The target is the pilus assembly protein PilZ from Betaproteobacteria.

Target sequence: MNASALRYNMLQFSAPNVNALYAHYINKFQNGGIFVPTSRALELGAEVIVALTLPERPERFAIGGRVAWVTPAHAQHGRRQGIGVAFEADDKSKAVRAIIETTLGDMLTSGRGTQTF

Starting nanobody binder, numbered sequentially like the target: QVQLQESGGGTVQPGGSLKLSCSAAPELDLSDYILGWFRQAPGQEREFVAGIGRYGRTTYYADSVKGRFTISRDNAMNAVYLQMNSVKAEDTAVYYCAAVRLPLVGNVDDPEEYWGQGTQVTVSS

The predicted pose of the binder on its target:
Amino acid sequence: MNASALRYNMLQFSAPNVNALYAHYINKFQNGGIFVPTSRALELGAEVIVALTLPERPERFAIGGRVAWVTPAHAQHGRRQGIGVAFEADDKSKAVRAIIETTLGDMLTSGRGTQTF
Amino acid sequence: QVQLQESGGGTVQPGGSLKLSCSAAPELDLSDYILGWFRQAPGQEREFVAGIGRYGRTTYYADSVKGRFTISRDNAMNAVYLQMNSVKAEDTAVYYCAAVRLPLVGNVDDPEEYWGQGTQVTVSS
Repeated sequence: MNASALRYNMLQFSAPNVNALYAHYINKFQNGGIFVPTSRALELGAEVIVALTLPERPERFAIGGRVAWVTPAHAQHGRRQGIGVAFEADDKSKAVRAIIETTLGDMLTSGRGTQTF
Repeated sequence: QVQLQESGGGTVQPGGSLKLSCSAAPELDLSDYILGWFRQAPGQEREFVAGIGRYGRTTYYADSVKGRFTISRDNAMNAVYLQMNSVKAEDTAVYYCAAVRLPLVGNVDDPEEYWGQGTQVTVSS
């Protein structure tokens, strides 16, 4: 039996180190967010699931969100093509966000530039 | 393995209405899953009917049921529903619920899927 007609938009992001995680985390979104480099064409507001791997942790996390930012192909000045995902406000999404922010630690207040804000 | 259970099937007249339910035991938290309904008429392939995203905001339907059927979910009740209105003879089928999610281990291209046993809907005069 094949449920392939049940579609979900999956984006994958693996952060190789904490600096990469920081550069892709979107602290300015109300519930946090993550920028995923991709050539996928998704509309603003589309529901997505991010398959996330964090530095030095083998387990995969799943975090739900909506497309809230699009950087187009051939963006200039260090911006990569990709999609910014605003995290959902449910308890499971908040739990994954908390793990991300614990991993980032004091970098959250560093003021360093990111892929979005 | 995990059991999805459909209910609410039965006989309904053309133009009538019927509501199907599908639920799971608490061990299977459906809030992690995209949920949907499929159906299979005698001698036919199983076909997609309706789907709903994890948060209930995204819904999508086969063309044959658009405007007549409404999918919904209640994560607190661990359930998904199919409201069938203006039913037609061609809606006669066994209806199955299905749940799909991103696998947390193993190949991301091999989603976790669970299916119910089915509930019969018969549209007859």

Every structure and binding effect we discuss is a computed prediction, not a measurement.

## Round 1: V100L

Per the model, V100L probably boosts affinity for the target. In the binder's CDR3, Val100 rests against the target's Leu6 and Tyr8. Leucine keeps both and also reaches Ala3 and Ser4. The binder's Asp29 loses its salt bridge to target Lys92, but fuller coverage of this largely nonpolar patch seems to outweigh that. This design becomes the template, our best so far and the base for further edits.

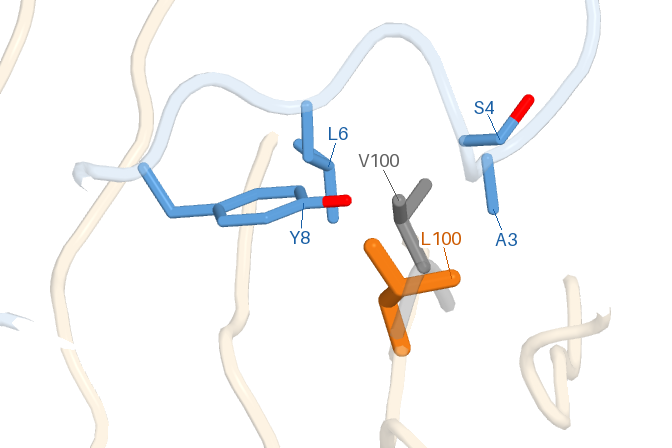
V100L, old side chain gray and new one orange, with target residues Ala3, Ser4, Leu6 and Tyr8 in blue. Each close-up shows one of several predicted models, with close polar atoms joined by dashes; the text counts only contacts that most of the models share.

## Round 2: R57Q

Once R57Q is introduced, the nanobody is predicted to be a weaker binder. Arg57, in CDR2, lies against the target's Glu47 and Arg66 and forms a salt bridge with its Glu88. Glutamine holds only Glu47. Removing a positive charge beside Arg66 might sound helpful, but it apparently does not repay the lost contacts. The template stays.

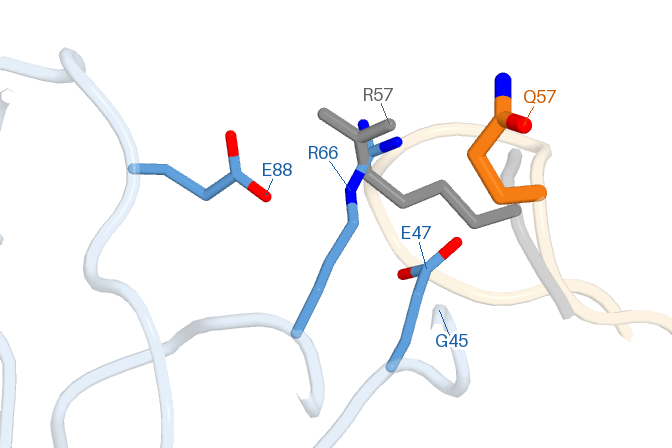
R57Q with target Glu47, Arg66 and Glu88.

## Round 3: I34V+L100E+V105Y

Predicted binding after I34V+L100E+V105Y deteriorates sharply. In CDR1, Val34 only grazes the target's Leu6 and Tyr8, where isoleucine sat snugly. In CDR3, Glu100 retains only target Ala3, and Tyr105 keeps Phe61 but loses Glu59. A carboxylate in a nonpolar patch is the natural suspect, though we cannot separate the three edits. None is kept.

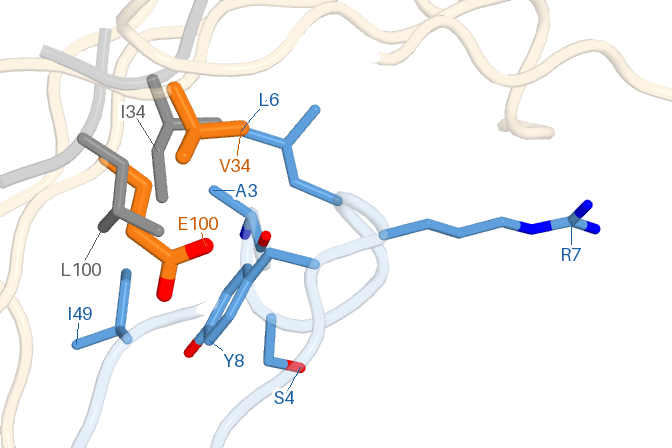
L100E and I34V with target Ala3, Leu6, Arg7 and Tyr8.

## Round 4: R57V

Carrying R57V, the binder forms a modelled interaction far weaker than the template's. Like glutamine, valine touches the target's Glu47 but gives up Arg66 and Glu88, presumably because it is too short. Farther away, the binder's Leu102 and Leu104 lose target Tyr8 and Val96, respectively. Arg57 remains.

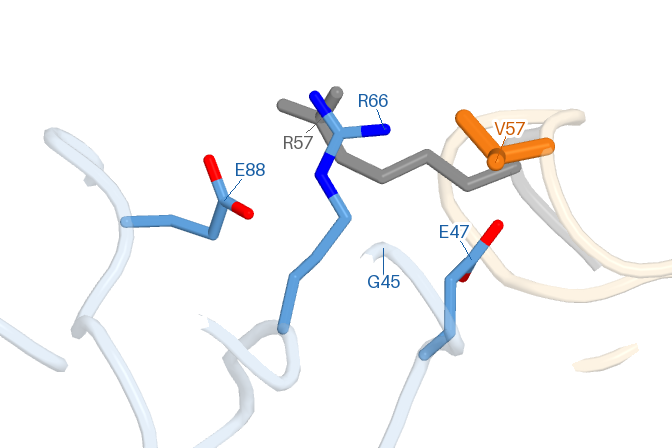
R57V with target Glu47, Arg66 and Glu88.

## Round 5: I34V+R101Y+D109T

Per the model, I34V+R101Y+D109T probably lowers affinity a great deal. Val34 keeps the target's Leu6 but loses Tyr8. In CDR3, Tyr101 removes a like-charge pairing with target Lys92 yet hardly meets it, and Thr109 loses a faint contact with Arg60. The binder's Arg54 also loses a salt bridge to target Asp90. No single change clearly explains so large a drop, and the template stands.

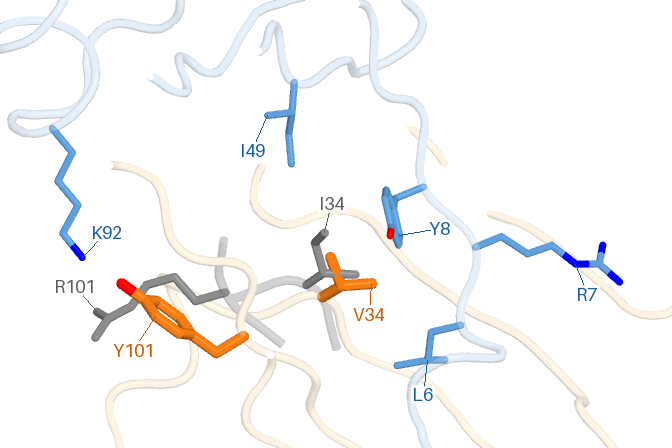
I34V and R101Y with target Leu6, Tyr8, Ile49 and Lys92.

## Round 6: Y60W+L104F+P111V

Once Y60W+L104F+P111V is introduced, the nanobody becomes a tighter binder in the prediction. In CDR2, Tyr60 lay against the target's Arg7 and Tyr8 and hydrogen-bonded to Asn9. Tryptophan spreads over Leu6, Tyr8 and Asn9 and bonds to the Ala5 backbone.

In CDR3, Phe104 preserves leucine's backbone hydrogen bond with target Ala62 and its contacts with Lys92 and Val96, while adding Phe61. Position 111 stays marginal. The larger aromatic surfaces plausibly help, but the credit belongs to the set, and all three edits enter the template.

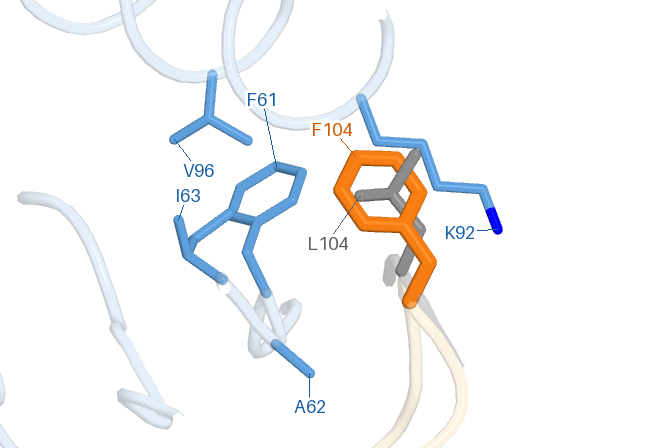
L104F with target Phe61, Ala62, Lys92 and Val96.

## Round 7: G36I+R54Q+D110E

Computed binding after G36I+R54Q+D110E deteriorates severely, and the binder cannot be placed reliably on the target. We can only say what was there before. Gly36 of CDR1 brushed the target's Leu6, Arg54 of CDR2 touched Ile49 and made a backbone hydrogen bond to Glu47, and Asp110 of CDR3 made one to Arg60. Isoleucine may crowd the space glycine left open, but that is a guess. The edits are dropped.

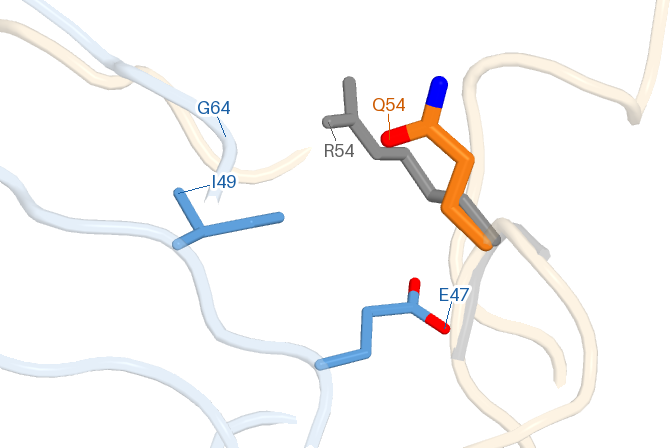
R54Q, laid onto the earlier design's pose, with target Glu47, Ile49 and Gly64.

## Round 8: I34V+N107T

Carrying I34V+N107T, the binder forms a predicted interaction stronger than the template's. Val34 keeps the target's Leu6 and Met10 and lets go of Ile49. In CDR3, Thr107 makes a backbone hydrogen bond to target Arg60, just as asparagine did. These contacts do not explain the gain. Notice, though, that I34V appeared in two losing sets, so a set's result need not describe each member. Both edits join the template.

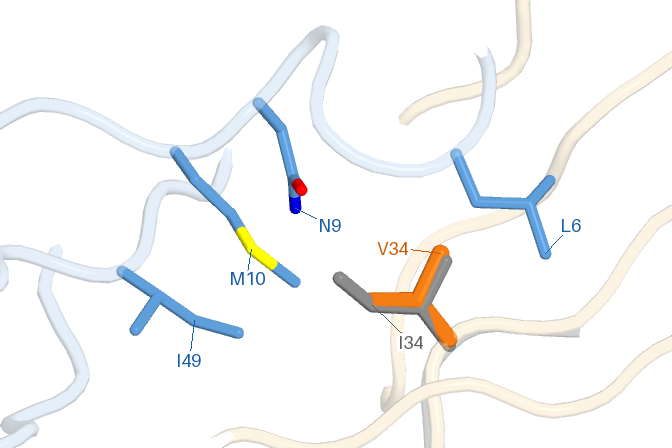
I34V with target Leu6, Met10 and Ile49.

## Round 9: L102N+F104L+V108L

Per the model, L102N+F104L+V108L probably cuts affinity substantially. All three positions lie in CDR3. Leu102 covered the target's Met10 and Ala62, whereas polar asparagine finds no lasting partner. Leu104 loses Phe61, Lys92, Val96 and the backbone bond with Ala62, and Leu108 loses a light touch on Arg60. The loop seems to have given up its hydrophobic anchors, so we keep the template.

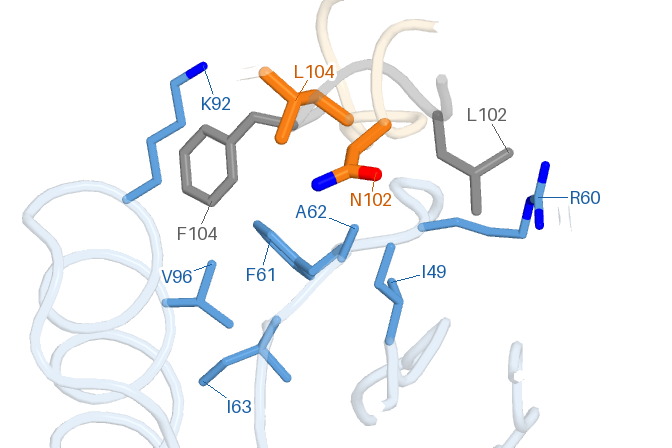
F104L and L102N with target Arg60, Phe61, Ala62, Lys92 and Val96.

## Round 10: W60Y+F104L

Once W60Y+F104L is introduced, the nanobody is expected to be a much weaker binder. Both positions return to their starting residues. Tyr60 holds only the target's Tyr8. Leu104 keeps Lys92 and the Ala62 backbone bond but loses Phe61 and Val96. The binder's Asp32 regains a salt bridge to target Lys92, evidently too little compensation. This supports keeping Trp60 and Phe104 as a pair, without telling us each one's share.

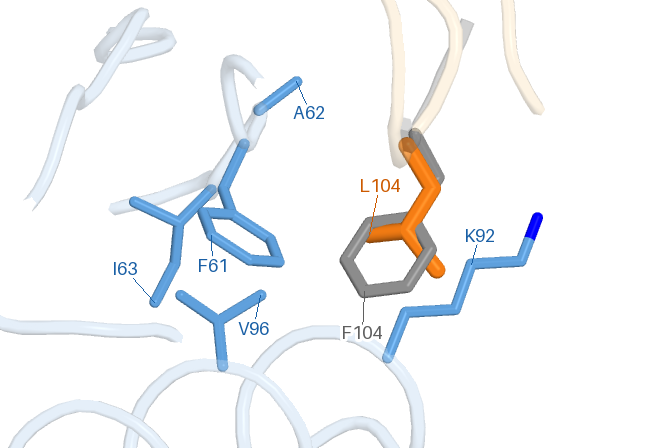
F104L with target Phe61, Ala62, Lys92 and Val96.

## Round 11: W60Y+F104L+V105F

Modelled binding after W60Y+F104L+V105F deteriorates steeply. This time Tyr60 holds only the target's Asn9, and Leu104 shifts its backbone bond from Ala62 to Arg60, losing its nonpolar contacts. Val105 sat against target Glu59 and Phe61, while phenylalanine merely skims Pro58, Glu59 and Arg60. The added ring does not rescue the two reversions, and the template is unchanged.

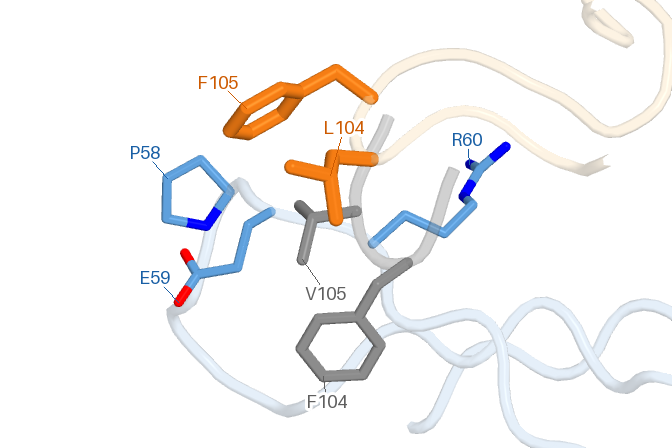
F104L and V105F, with the old binder laid onto the new pose, beside target Pro58, Glu59 and Arg60.

## Round 12: R57I+P103D

Carrying R57I+P103D, the binder forms a computed interaction much weaker than the template's. Ile57 keeps the backbone bond to the target's Glu47 but loses Arg66. In CDR3, Asp103 loses proline's backbone bond to target Arg60, and the neighboring Phe104 and Val105 shed contacts too. Proline's rigidity may hold this loop in shape, although valine at 57 was very costly by itself, so isoleucine could be responsible. Neither edit is kept.

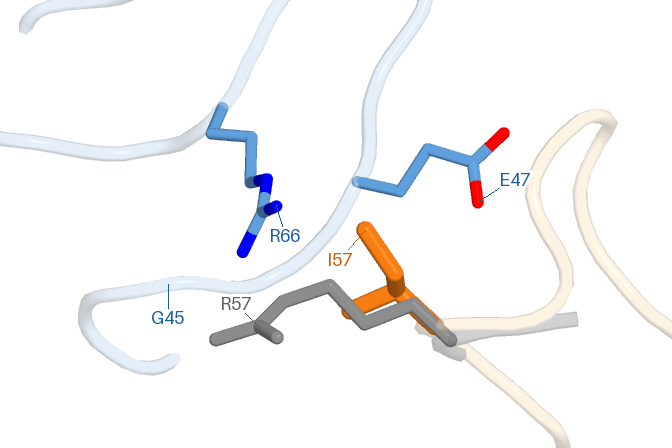
R57I with target Gly45, Glu47 and Arg66.

## Round 13: G53H+G106W

Per the model, G53H+G106W probably lowers affinity. In CDR2, His53 adds contacts with the target's Glu47, Val48 and Ile49 and bonds to the Tyr8 backbone. In CDR3, Trp106 keeps glycine's backbone bond with target Arg60 and leans on Ala51 and Arg60. But the binder's Arg54 loses Glu47 and Ile49, and its Trp60 loses Asn9. The new bulk appears to displace existing contacts, and both glycines stay.

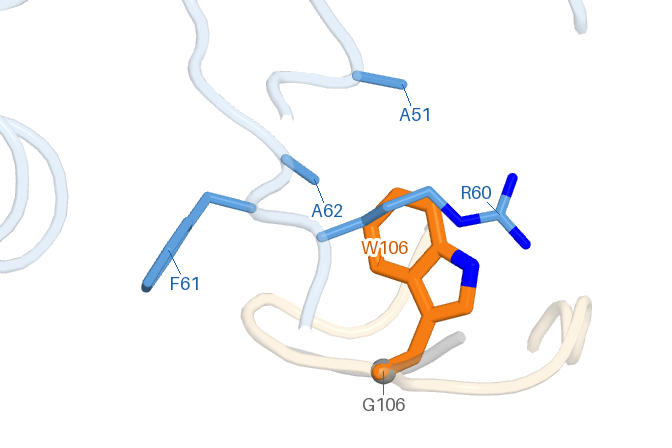
G106W with target Ala51, Arg60, Phe61 and Ala62.

## Round 14: L100F

Once L100F is introduced, the nanobody becomes a far weaker binder by prediction. Phenylalanine keeps the target's Leu6 and Met10 and trades Ala3 for Arg7, while the binder's Arg57 loses target Arg66. That looks modest for such a drop. Since leucine also beats valine, I infer that the site rewards a particular size and shape, beyond simple hydrophobicity. Leu100 stays.

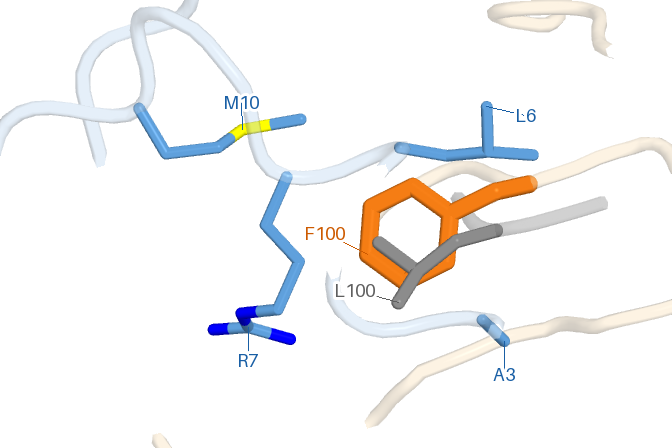
L100F with target Ala3, Leu6, Arg7 and Met10.

## Round 15: R57W

Predicted binding after R57W remains comparable. Tryptophan loses the backbone bond to the target's Glu47 but lies against both Glu47 and Arg66, without the like charge. Glutamine, valine and isoleucine all lost Arg66, so reaching it may matter more than being positive. With no clear gain, the template keeps arginine.

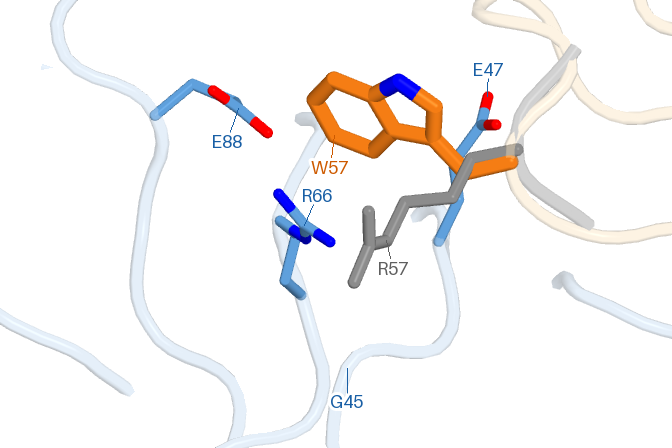
R57W with target Glu47, Arg66 and Glu88.

## Round 16: T107S+V108A

Carrying T107S+V108A, the binder forms a modelled interaction that roughly matches the template's. Ser107 loses threonine's backbone bond to the target's Arg60, and Ala108, like valine, only brushes that residue. This stretch of CDR3 seems to tolerate smaller side chains, but the edits are not carried forward.

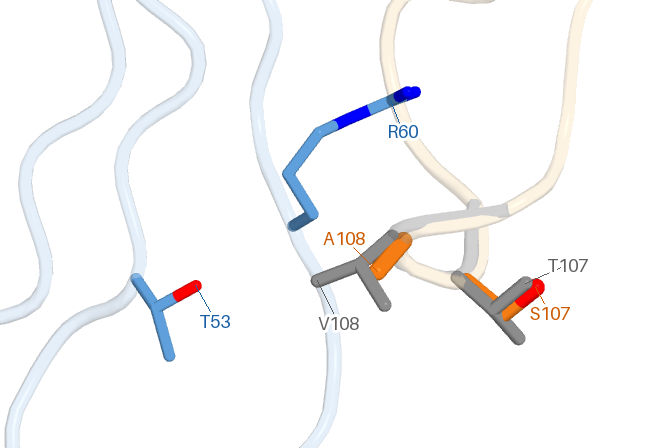
T107S and V108A with target Thr53 and Arg60.

## Round 17: W60V

Per the model, W60V probably reduces affinity. Valine keeps only the target's Tyr8, losing Leu6, Asn9 and the bond to the Ala5 backbone. Here position 60 changes alone, giving direct support for tryptophan, probably because it offers both a broad ring and a hydrogen-bond donor. Trp60 stays.

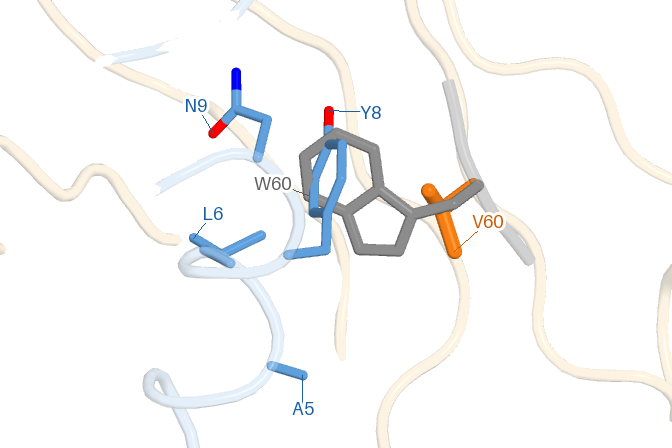
W60V with target Ala5, Leu6, Tyr8 and Asn9.

## Round 18: G106Y

Once G106Y is introduced, the nanobody is predicted to bind more weakly. Tyrosine keeps the backbone bond with the target's Arg60 and adds side-chain contact there. However, the binder's Pro103, Thr107 and Asp110 all lose their backbone bonds to Arg60. Glycine probably lets the loop close around that residue, which also fits the result with tryptophan. The template holds.

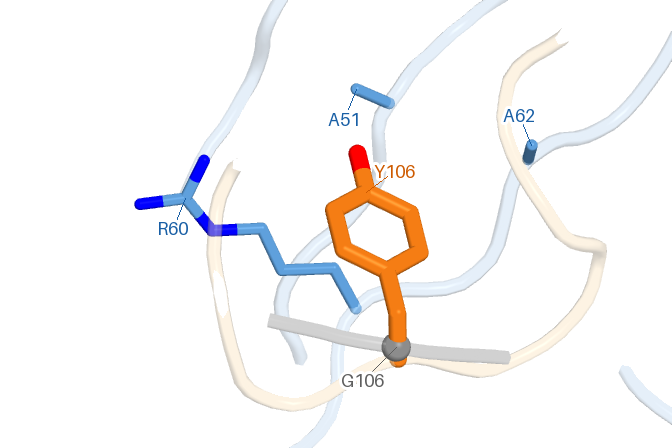
G106Y with target Ala51, Arg60 and Ala62.

## What this target wants

The best design is the template from round 8, carrying I34V+Y60W+V100L+L104F+N107T+P111V. Its interface is confidently modelled, and it is predicted to bind far better than the start.

Final sequence: QVQLQESGGGTVQPGGSLKLSCSAAPELDLSDYVLGWFRQAPGQEREFVAGIGRYGRTTWYADSVKGRFTISRDNAMNAVYLQMNSVKAEDTAVYYCAALRLPFVGTVDDVEEYWGQGTQVTVSS

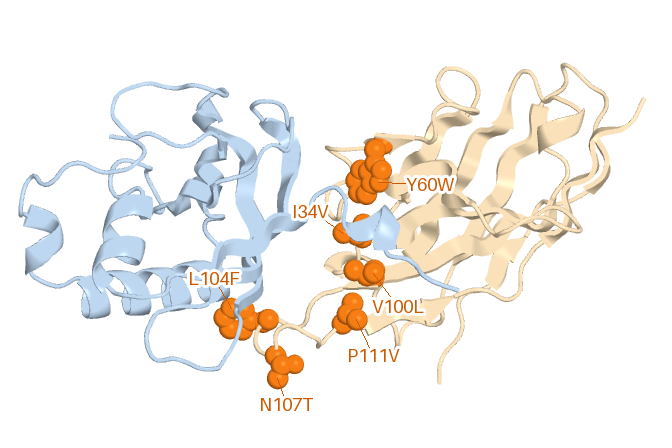
The final complex, target pale blue and binder pale orange, with side chains that differ from the start as orange spheres.

The predictions favor close-fitting nonpolar coverage of the target's N-terminal stretch, from Met1 to Met10. That means leucine at binder position 100 and tryptophan at 60, supported by Val34 and the unedited framework residues Phe38, Phe48 and Trp115.

In CDR3, they favor hydrophobic Leu102 against the target's Met10 and Ala62, and aromatic Phe104 against Phe61, Lys92 and Val96, though neither position was changed alone. Pro103, Gly106, Thr107 and Asp110 hold target Arg60 through backbone hydrogen bonds. In CDR2, position 57 appears to need a side chain that reaches target Arg66, either arginine or tryptophan.

The predictions argue against phenylalanine at 100, valine at 60, glutamine or valine at 57, and bulky rings at 106. From combined edits, they also caution against polar or charged replacements at 100, 102 and 103. Above all, they favor new contacts that leave the neighboring ones in place.